The target is an RNA polymerase sigma-70 region 2 domain-containing protein.

Target sequence: MKNKGQEFEKLFSQFRRFILINIQKFDLPKKGIDPEDILQEVKIKLWKLIENEKNIANLPSYIKKIINSSIIDYLRRRRRDEELITKEKEVKISEKEEIYNRDRLEIEEARTILYDALECLIESRRQVVKLFLLNMTLEEISVILKQTKDKTRNLLYRGLNDLKKILKERGFDCED

Starting minibinder: DEDEDEDEEDEEEEEELQKFRAAFARKMEKAAKQSSGGGGARLLIRAFINFLDAILDFLAENQ

Structure prediction before any mutation:
Amino acid sequence: MKNKGQEFEKLFSQFRRFILINIQKFDLPKKGIDPEDILQEVKIKLWKLIENEKNIANLPSYIKKIINSSIIDYLRRRRRDEELITKEKEVKISEKEEIYNRDRLEIEEARTILYDALECLIESRRQVVKLFLLNMTLEEISVILKQTKDKTRNLLYRGLNDLKKILKERGFDCED
Amino acid sequence: DEDEDEDEEDEEEEEELQKFRAAFARKMEKAAKQSSGGGGARLLIRAFINFLDAILDFLAENQ
Repeated sequence: MKNKGQEFEKLFSQFRRFILINIQKFDLPKKGIDPEDILQEVKIKLWKLIENEKNIANLPSYIKKIINSSIIDYLRRRRRDEELITKEKEVKISEKEEIYNRDRLEIEEARTILYDALECLIESRRQVVKLFLLNMTLEEISVILKQTKDKTRNLLYRGLNDLKKILKERGFDCED
Repeated sequence: DEDEDEDEEDEEEEEELQKFRAAFARKMEKAAKQSSGGGGARLLIRAFINFLDAILDFLAENQ
């Protein structure tokens, strides 16, 4: 009982900087959102994750998803309150979203190519590479995966090399 | 208990990795702006491969 509370505090403390950096990317004060409300939502969802003993290996990606969904839910709720007053602007929003979606399709295609290649890596290498690409330091990765920094560095080197080879084999280095 | 040669090496290593990440972010931004037609995803992946090469060269030198 008390062990789960202490385990959560350690985990949250280890990820605190990562959470705050990722929240700051959204420039929430300019959007009228209190970053503390998003932080509290993340804490609650991380607590539920620990209670259910979910797979920790994907935790940074899950944290990003929680942050994104919490911001979207907040904007959706706020938007509904405002839309009861301003119904006429829905058409203009959809036009801007269409243009924005075109640029996002190229980024999403590249992301899909990358994720498909990442799934070809051996699990130990895949875990380290994914965390590294999420801007985690080698020390943070080592702590989360409960391994030495030398092992993390070695797995990163091998994983990035494997990832490069896979991408080249799929034709993304065709300019000889 | 010595200090901190290990700690200084870790900080320097992380600083170098952050320099590569910052350079990659600039190259990605530039590649995305120059992408005007089909094949934008391929340009982004090539920029990513160049980023991987830089990181791999750095890690190999620290062995």

All structures and binding outcomes here are computed predictions, not measurements.

## Round 1

What does E14Y + L17A + S35A do to the starting binder? In its first helix, E14 rests on target T137 and L17 on target F132 and L138, while loop residue S35 hydrogen-bonds to target E106.

Result: The swaps are predicted to diminish binding sharply, and the starting sequence remains the working design. No reliable pose emerges. Alanine probably leaves a gap at 17 and cannot hydrogen-bond at 35, but no swap can be blamed alone.

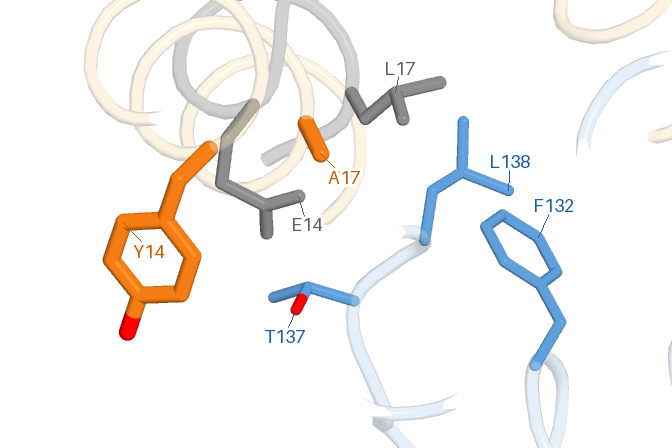
E14Y and L17A near target F132, T137 and L138, with old side chains gray, new ones orange and target residues blue. In every panel, a dashed line is a polar contact in that particular model; the text follows the consensus of the predictions, so the two can differ.

## Round 2

How does I49S + I55V + L56D fare? In the binder's second helix, I49 touches target K164, L167, K168 and F172, I55 touches target F132 and L160, and L56 lies against target Y157, L160, N161 and K164.

Result: This set is predicted to impair binding severely. The binder has no dependable placement, probably because smaller or polar side chains leave a largely hydrophobic surface uncovered.

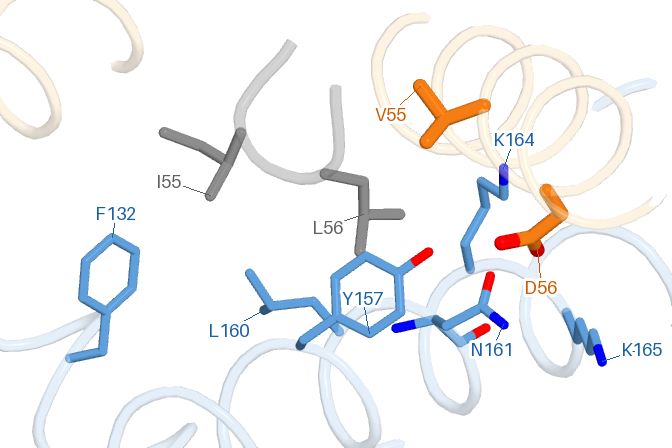
L56D and I55V, overlaid on the earlier pose, near target F132, Y157, L160 and K164.

## Round 3

What follows from E13D + D53K + L56Q? Binder E13 and D53 form salt bridges with target R153 and K164 respectively, and L56 covers target Y157, L160, N161 and K164.

Result: The combination is predicted to diminish binding. D13 keeps its bridge, but K53 only grazes target K164. Q56 hydrogen-bonds to target N161 and K164, which apparently cannot offset losing a charge pair and a hydrophobic side chain.

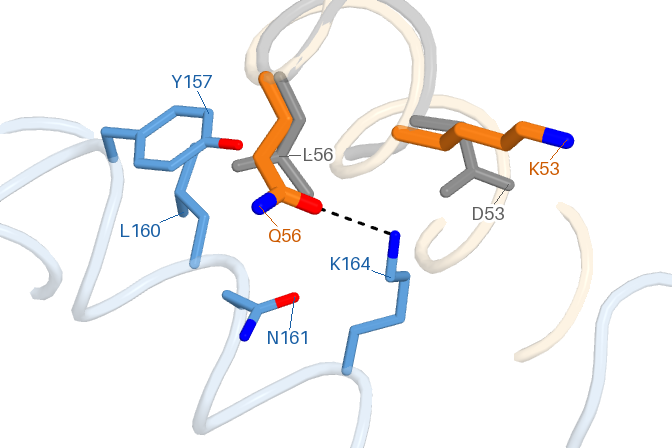
L56Q and D53K beside target Y157, L160, N161 and K164.

## Round 4

What about R21T + A60M? Binder R21, in the first helix, hydrogen-bonds to the backbone of target F132 and M136 and leans on F132 and N135. Near the binder's end, A60 brushes target Y157.

Result: Together they are predicted to impair binding. M60 settles against target Y157, but T21 hardly reaches target F132 or N135. Losing arginine's backbone bonds likely outweighs the added packing.

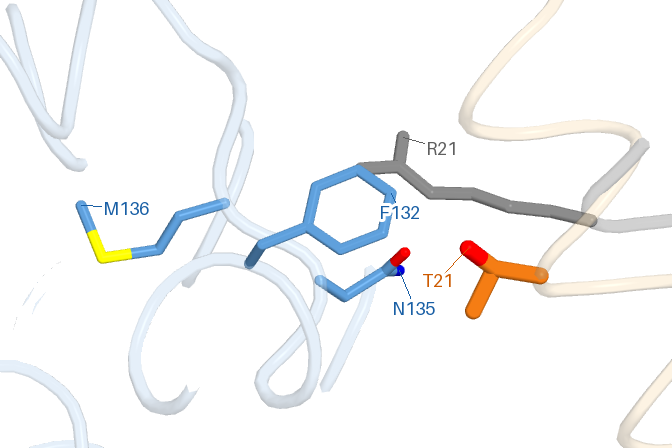
R21T near target F132, N135 and M136.

## Round 5

How does the binder respond to I45V + L52Y? On its second helix, I45 sits among target A110, I113, L167 and F172, and L52 meets target L160, L163 and K164.

Result: The pair is predicted to diminish binding greatly, and no credible pose is found. Valine may underfill its site, while tyrosine may be too bulky for leucine's place.

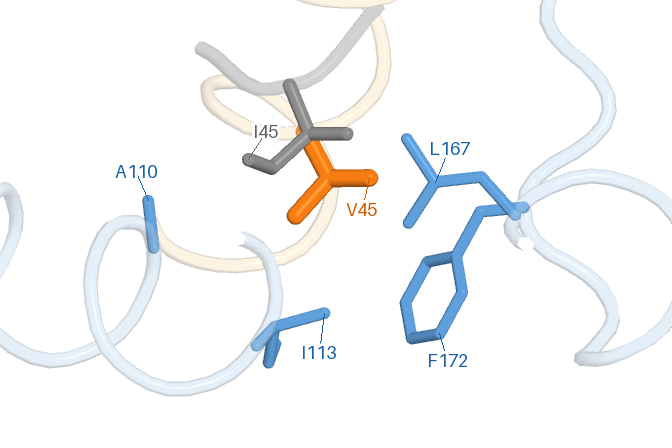
I45V among target A110, I113, L167 and F172.

## Round 6

What is the effect of R21H + A60G? Binder R21 bonds to the backbone of target F132 and M136, and A60 lightly touches target Y157.

Result: These swaps are predicted to impair binding. H21 lies against target F132 and N135 without the backbone bonds, suggesting that packing alone cannot replace arginine. G60 still skims target Y157 but may loosen the helix.

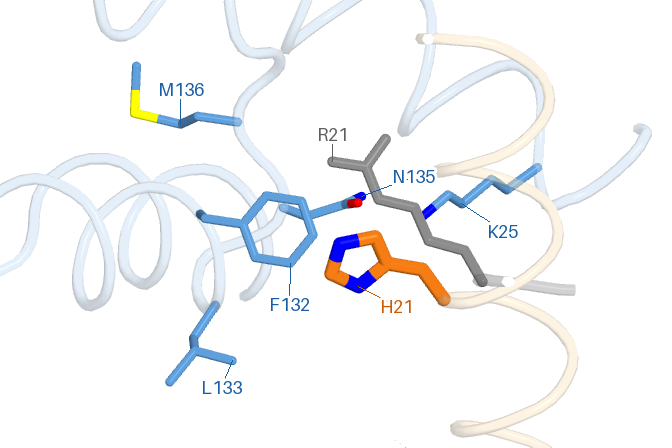
R21H near target F132, L133, N135 and M136.

## Round 7

What happens with A32I + F51Y? Binder A32, late in the first helix, has no lasting target contact, while F51 in the second rests on target F132.

Result: The pair is predicted to boost binding and is carried into the working design. I32 reaches target I107, whereas Y51 only brushes target F132. The new hydrophobic contact is a plausible cause, though neither swap is tested alone.

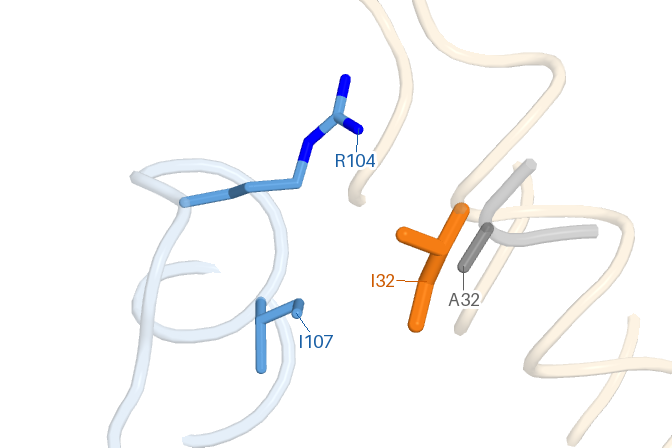
A32I beside target R104 and I107.

## Round 8

Where does L52P + I55E lead? In the working design, L52 contacts target L163 and K164, and I55 contacts target F132 and L160.

Result: The change is predicted to impair binding heavily, with no trustworthy pose. Proline tends to break helices, and glutamate would put a charge against nonpolar side chains, so either could be responsible.

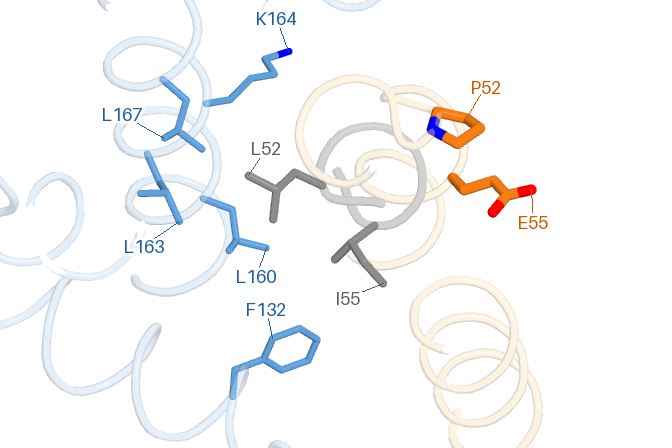
L52P and I55E, overlaid on the earlier pose, near target F132, L160, L163 and K164.

## Round 9

How does D10S + R21N + L59S compare? Binder D10 forms a salt bridge with target K149, R21 bonds to the backbone of target F132 and M136, and second-helix L59 lies on target R153, L156 and Y157.

Result: The trio is predicted to diminish binding steeply. S10 and N21 hydrogen-bond to target K149 and N135 respectively, and S59 keeps only target Y157. These short polar groups seem poor substitutes for a salt bridge, backbone bonds and broad packing.

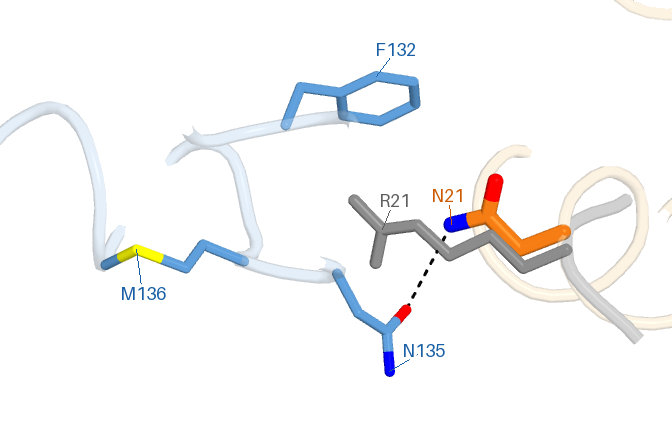
R21N near target F132, N135 and M136.

## Round 10

What comes of R42W + F48W + L59F? Along the binder's second helix, R42 bonds to the backbone of target G171 and rests on F172. F48 nestles among target L114, L133, L163 and L167, and L59 meets target R153, L156 and Y157.

Result: These swaps are predicted to impair binding drastically. F59 keeps leucine's partners, but W42 loses the backbone bond and W48 loses target L163 and L167. Tryptophan may be too large to seat properly at 48.

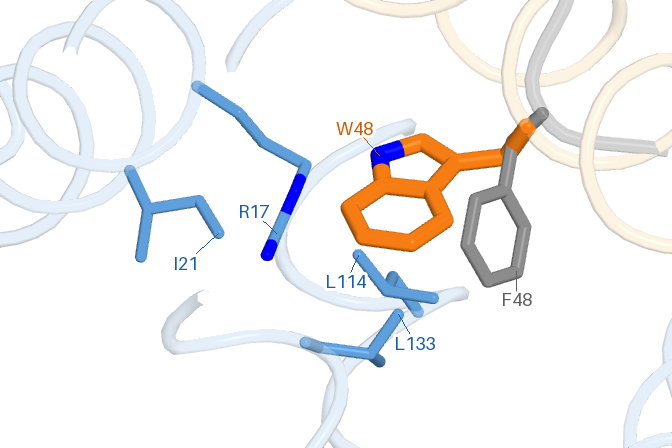
F48W near target L114 and L133, with the old binder overlaid on the new pose.

## Round 11

What does G40L + L59M do? Binder G40, early in the second helix, grazes target E106, and L59 touches target R153, L156 and Y157.

Result: Predicted binding is essentially unchanged, so neither swap is kept. L40 meets target D103 and E106, with a backbone hydrogen bond to E106, and M59 retains leucine's partners. Leucine may gain little against acidic residues.

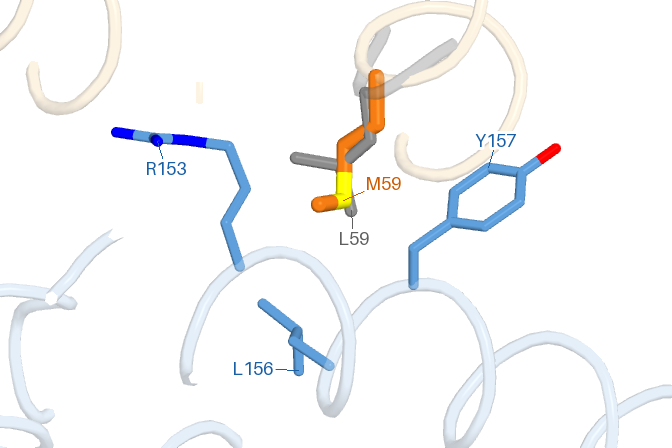
L59M against target R153, L156 and Y157.

## Round 12

How does E14D + F48L turn out? Binder E14 rests on target T137, and F48 sits among target L114, L133, L163 and L167.

Result: Binding is predicted to stay about level, and the working design stands. D14 adds a salt bridge to target K149 and bonds to the backbone of L138 and E139, though it nears E139's like charge. L48 keeps only target L114. Gains at 14 may cancel losses at 48.

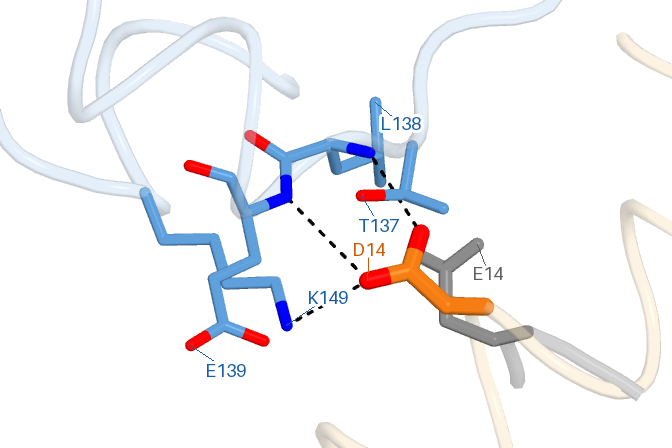
E14D near target T137, L138, E139 and K149.

## Round 13

What follows from R21G + N50D? Binder R21 engages target F132, N135 and M136, while N50 in the second helix has no steady partner.

Result: The pair is predicted to diminish binding. Neither new residue holds a target contact, so removing arginine is the likelier cause, in line with the earlier swaps at 21.

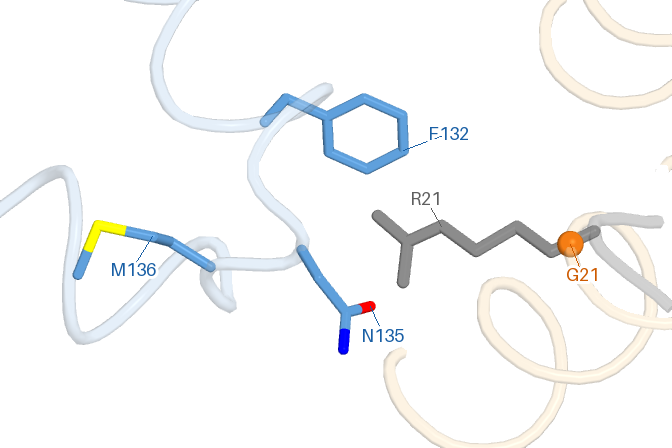
R21G near target F132, N135 and M136.

## Round 14

What about S35L + L52Q? Binder loop residue S35 now only skims target E106, and L52 lies against target L163 and K164.

Result: This variant is predicted to impair binding severely and has no convincing pose. Glutamine is probably too polar here. Every replacement of L52 has accompanied a large predicted loss, although always alongside another swap.

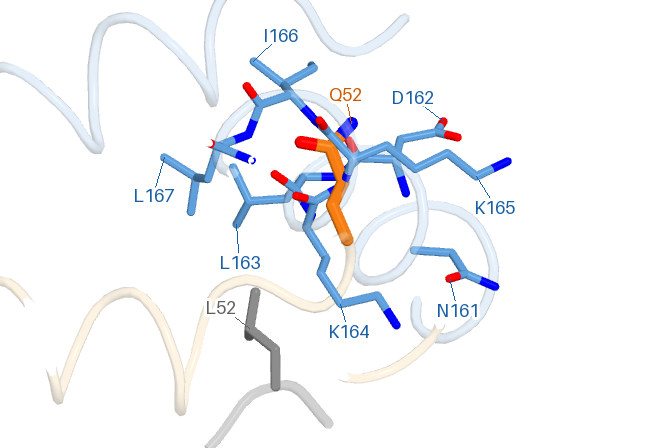
L52Q, overlaid on the earlier pose, near target L163, K164 and L167.

## Round 15

What is the effect of L17I + Q63R? Binder L17 touches target F132 and L138, and the terminal Q63 has no regular contact.

Result: The swaps are predicted to leave binding much the same and are set aside. I17 keeps both partners, R63 finds none, and binder R46 gains a salt bridge with target E175. A similarly sized hydrophobic residue appears to serve at 17.

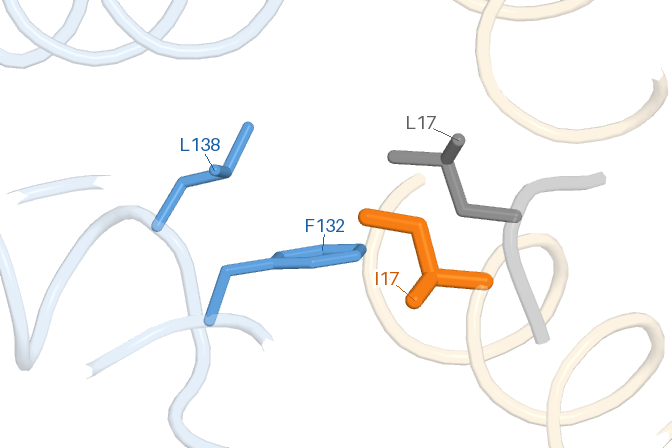
L17I beside target F132 and L138.

## Round 16

How does R21G + F48L + L59R fare? Binder R21 bonds to the backbone of target F132 and M136, F48 contacts target L114, L133, L163 and L167, and L59 contacts target R153, L156 and Y157.

Result: The set is predicted to diminish binding. G21 loses contact, L48 keeps only target L114 and L167, and R59 rests on target Y157 close to the positive R153. Lost contacts and charge repulsion may both contribute.

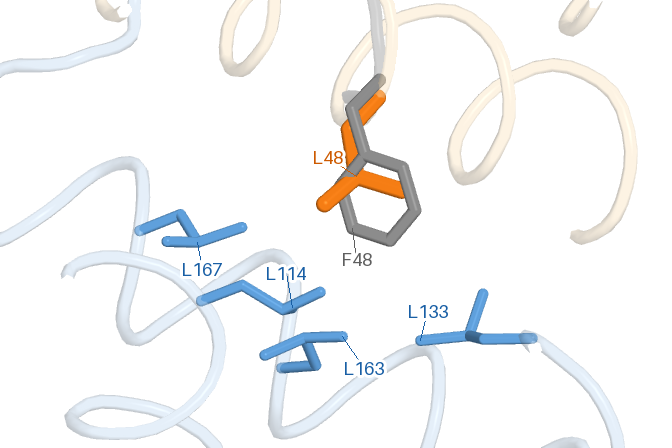
F48L among target L114, L133, L163 and L167.

## Round 17

What happens with R21E + I49Y + A60F? Binder R21 bonds to the backbone of target F132 and M136, I49 meets target K164, L167, K168 and F172, and A60 now rests on target Y157.

Result: These swaps are predicted to impair binding greatly, leaving no reliable pose. Glutamate cannot donate arginine's hydrogen bonds, and the added rings may crowd the interface.

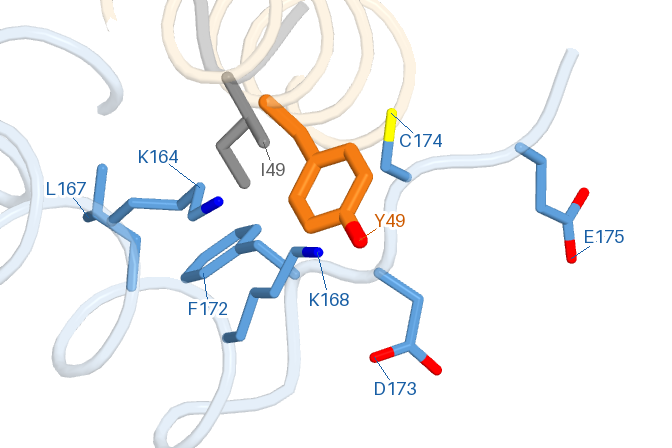
I49Y, overlaid on the earlier pose, near target K164, L167, K168 and F172.

## Round 18

How does A25E + K33R + L59M compare? Binder A25 and K33, both in the first helix, lack steady contacts, while L59 lies on target R153, L156 and Y157.

Result: The combination is predicted to improve binding and joins the working design. Binder E25 grazes the oppositely charged target K25, R33 finds no partner, and M59 keeps leucine's contacts. Binder Q18 gains a hydrogen bond to target N135, and R21 shifts its backbone bonding from target F132 to L133. The contacts do not clearly explain the gain, and L59M also appeared in the neutral round 11.

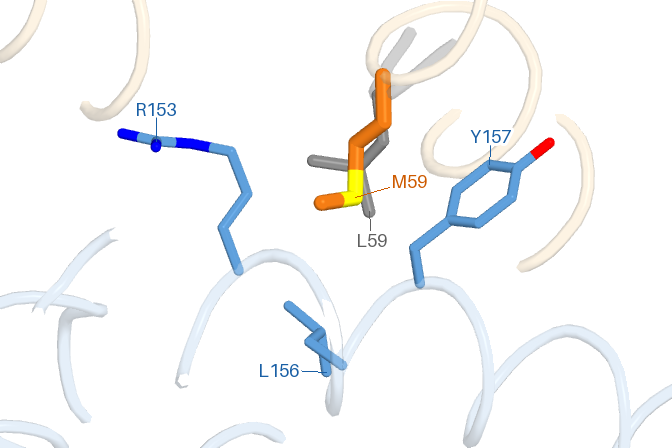
L59M beside target R153, L156 and Y157.

## What the target wants

The best design carries A25E + A32I + K33R + F51Y + L59M. Its interface is modelled with confidence, and these swaps together are predicted to boost binding greatly over the start.

Final sequence: DEDEDEDEEDEEEEEELQKFRAAFERKMEKAIRQSSGGGGARLLIRAFINYLDAILDFMAENQ

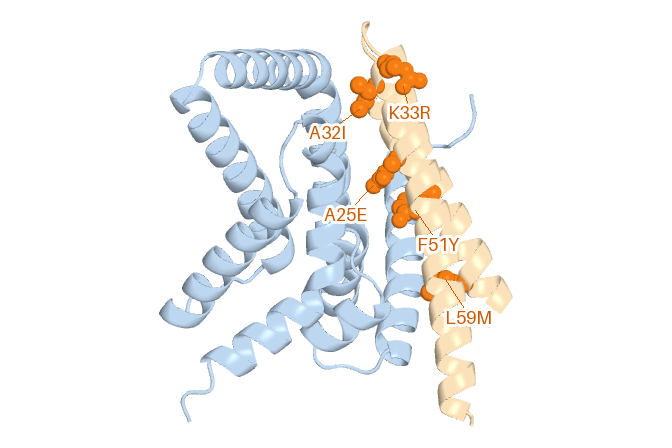
The whole final complex, with the target pale blue, the binder pale orange and side chains that differ from the start as orange spheres.

The predictions favor a hydrophobic stripe on the binder's second helix, with I45, F48, I49, L52, I55 and L56 covering target I113, L114, F132, L160, L163, L167 and F172. Leucine or methionine suits binder position 59. On the first helix, leucine or isoleucine suits 17, and isoleucine at 32 extends the packing to target I107.

Around this core, they favor binder R21 and R42 bonding to the target's backbone, and acidic residues at 10, 13 and 53 facing target K149, R153 and K164. Every variant lacking R21 is predicted to impair binding.

They argue against polar residues, proline or oversized rings within the stripe, and against positive charges at binder positions 53 and 59. Because the swaps always come in groups, each preference remains an inference.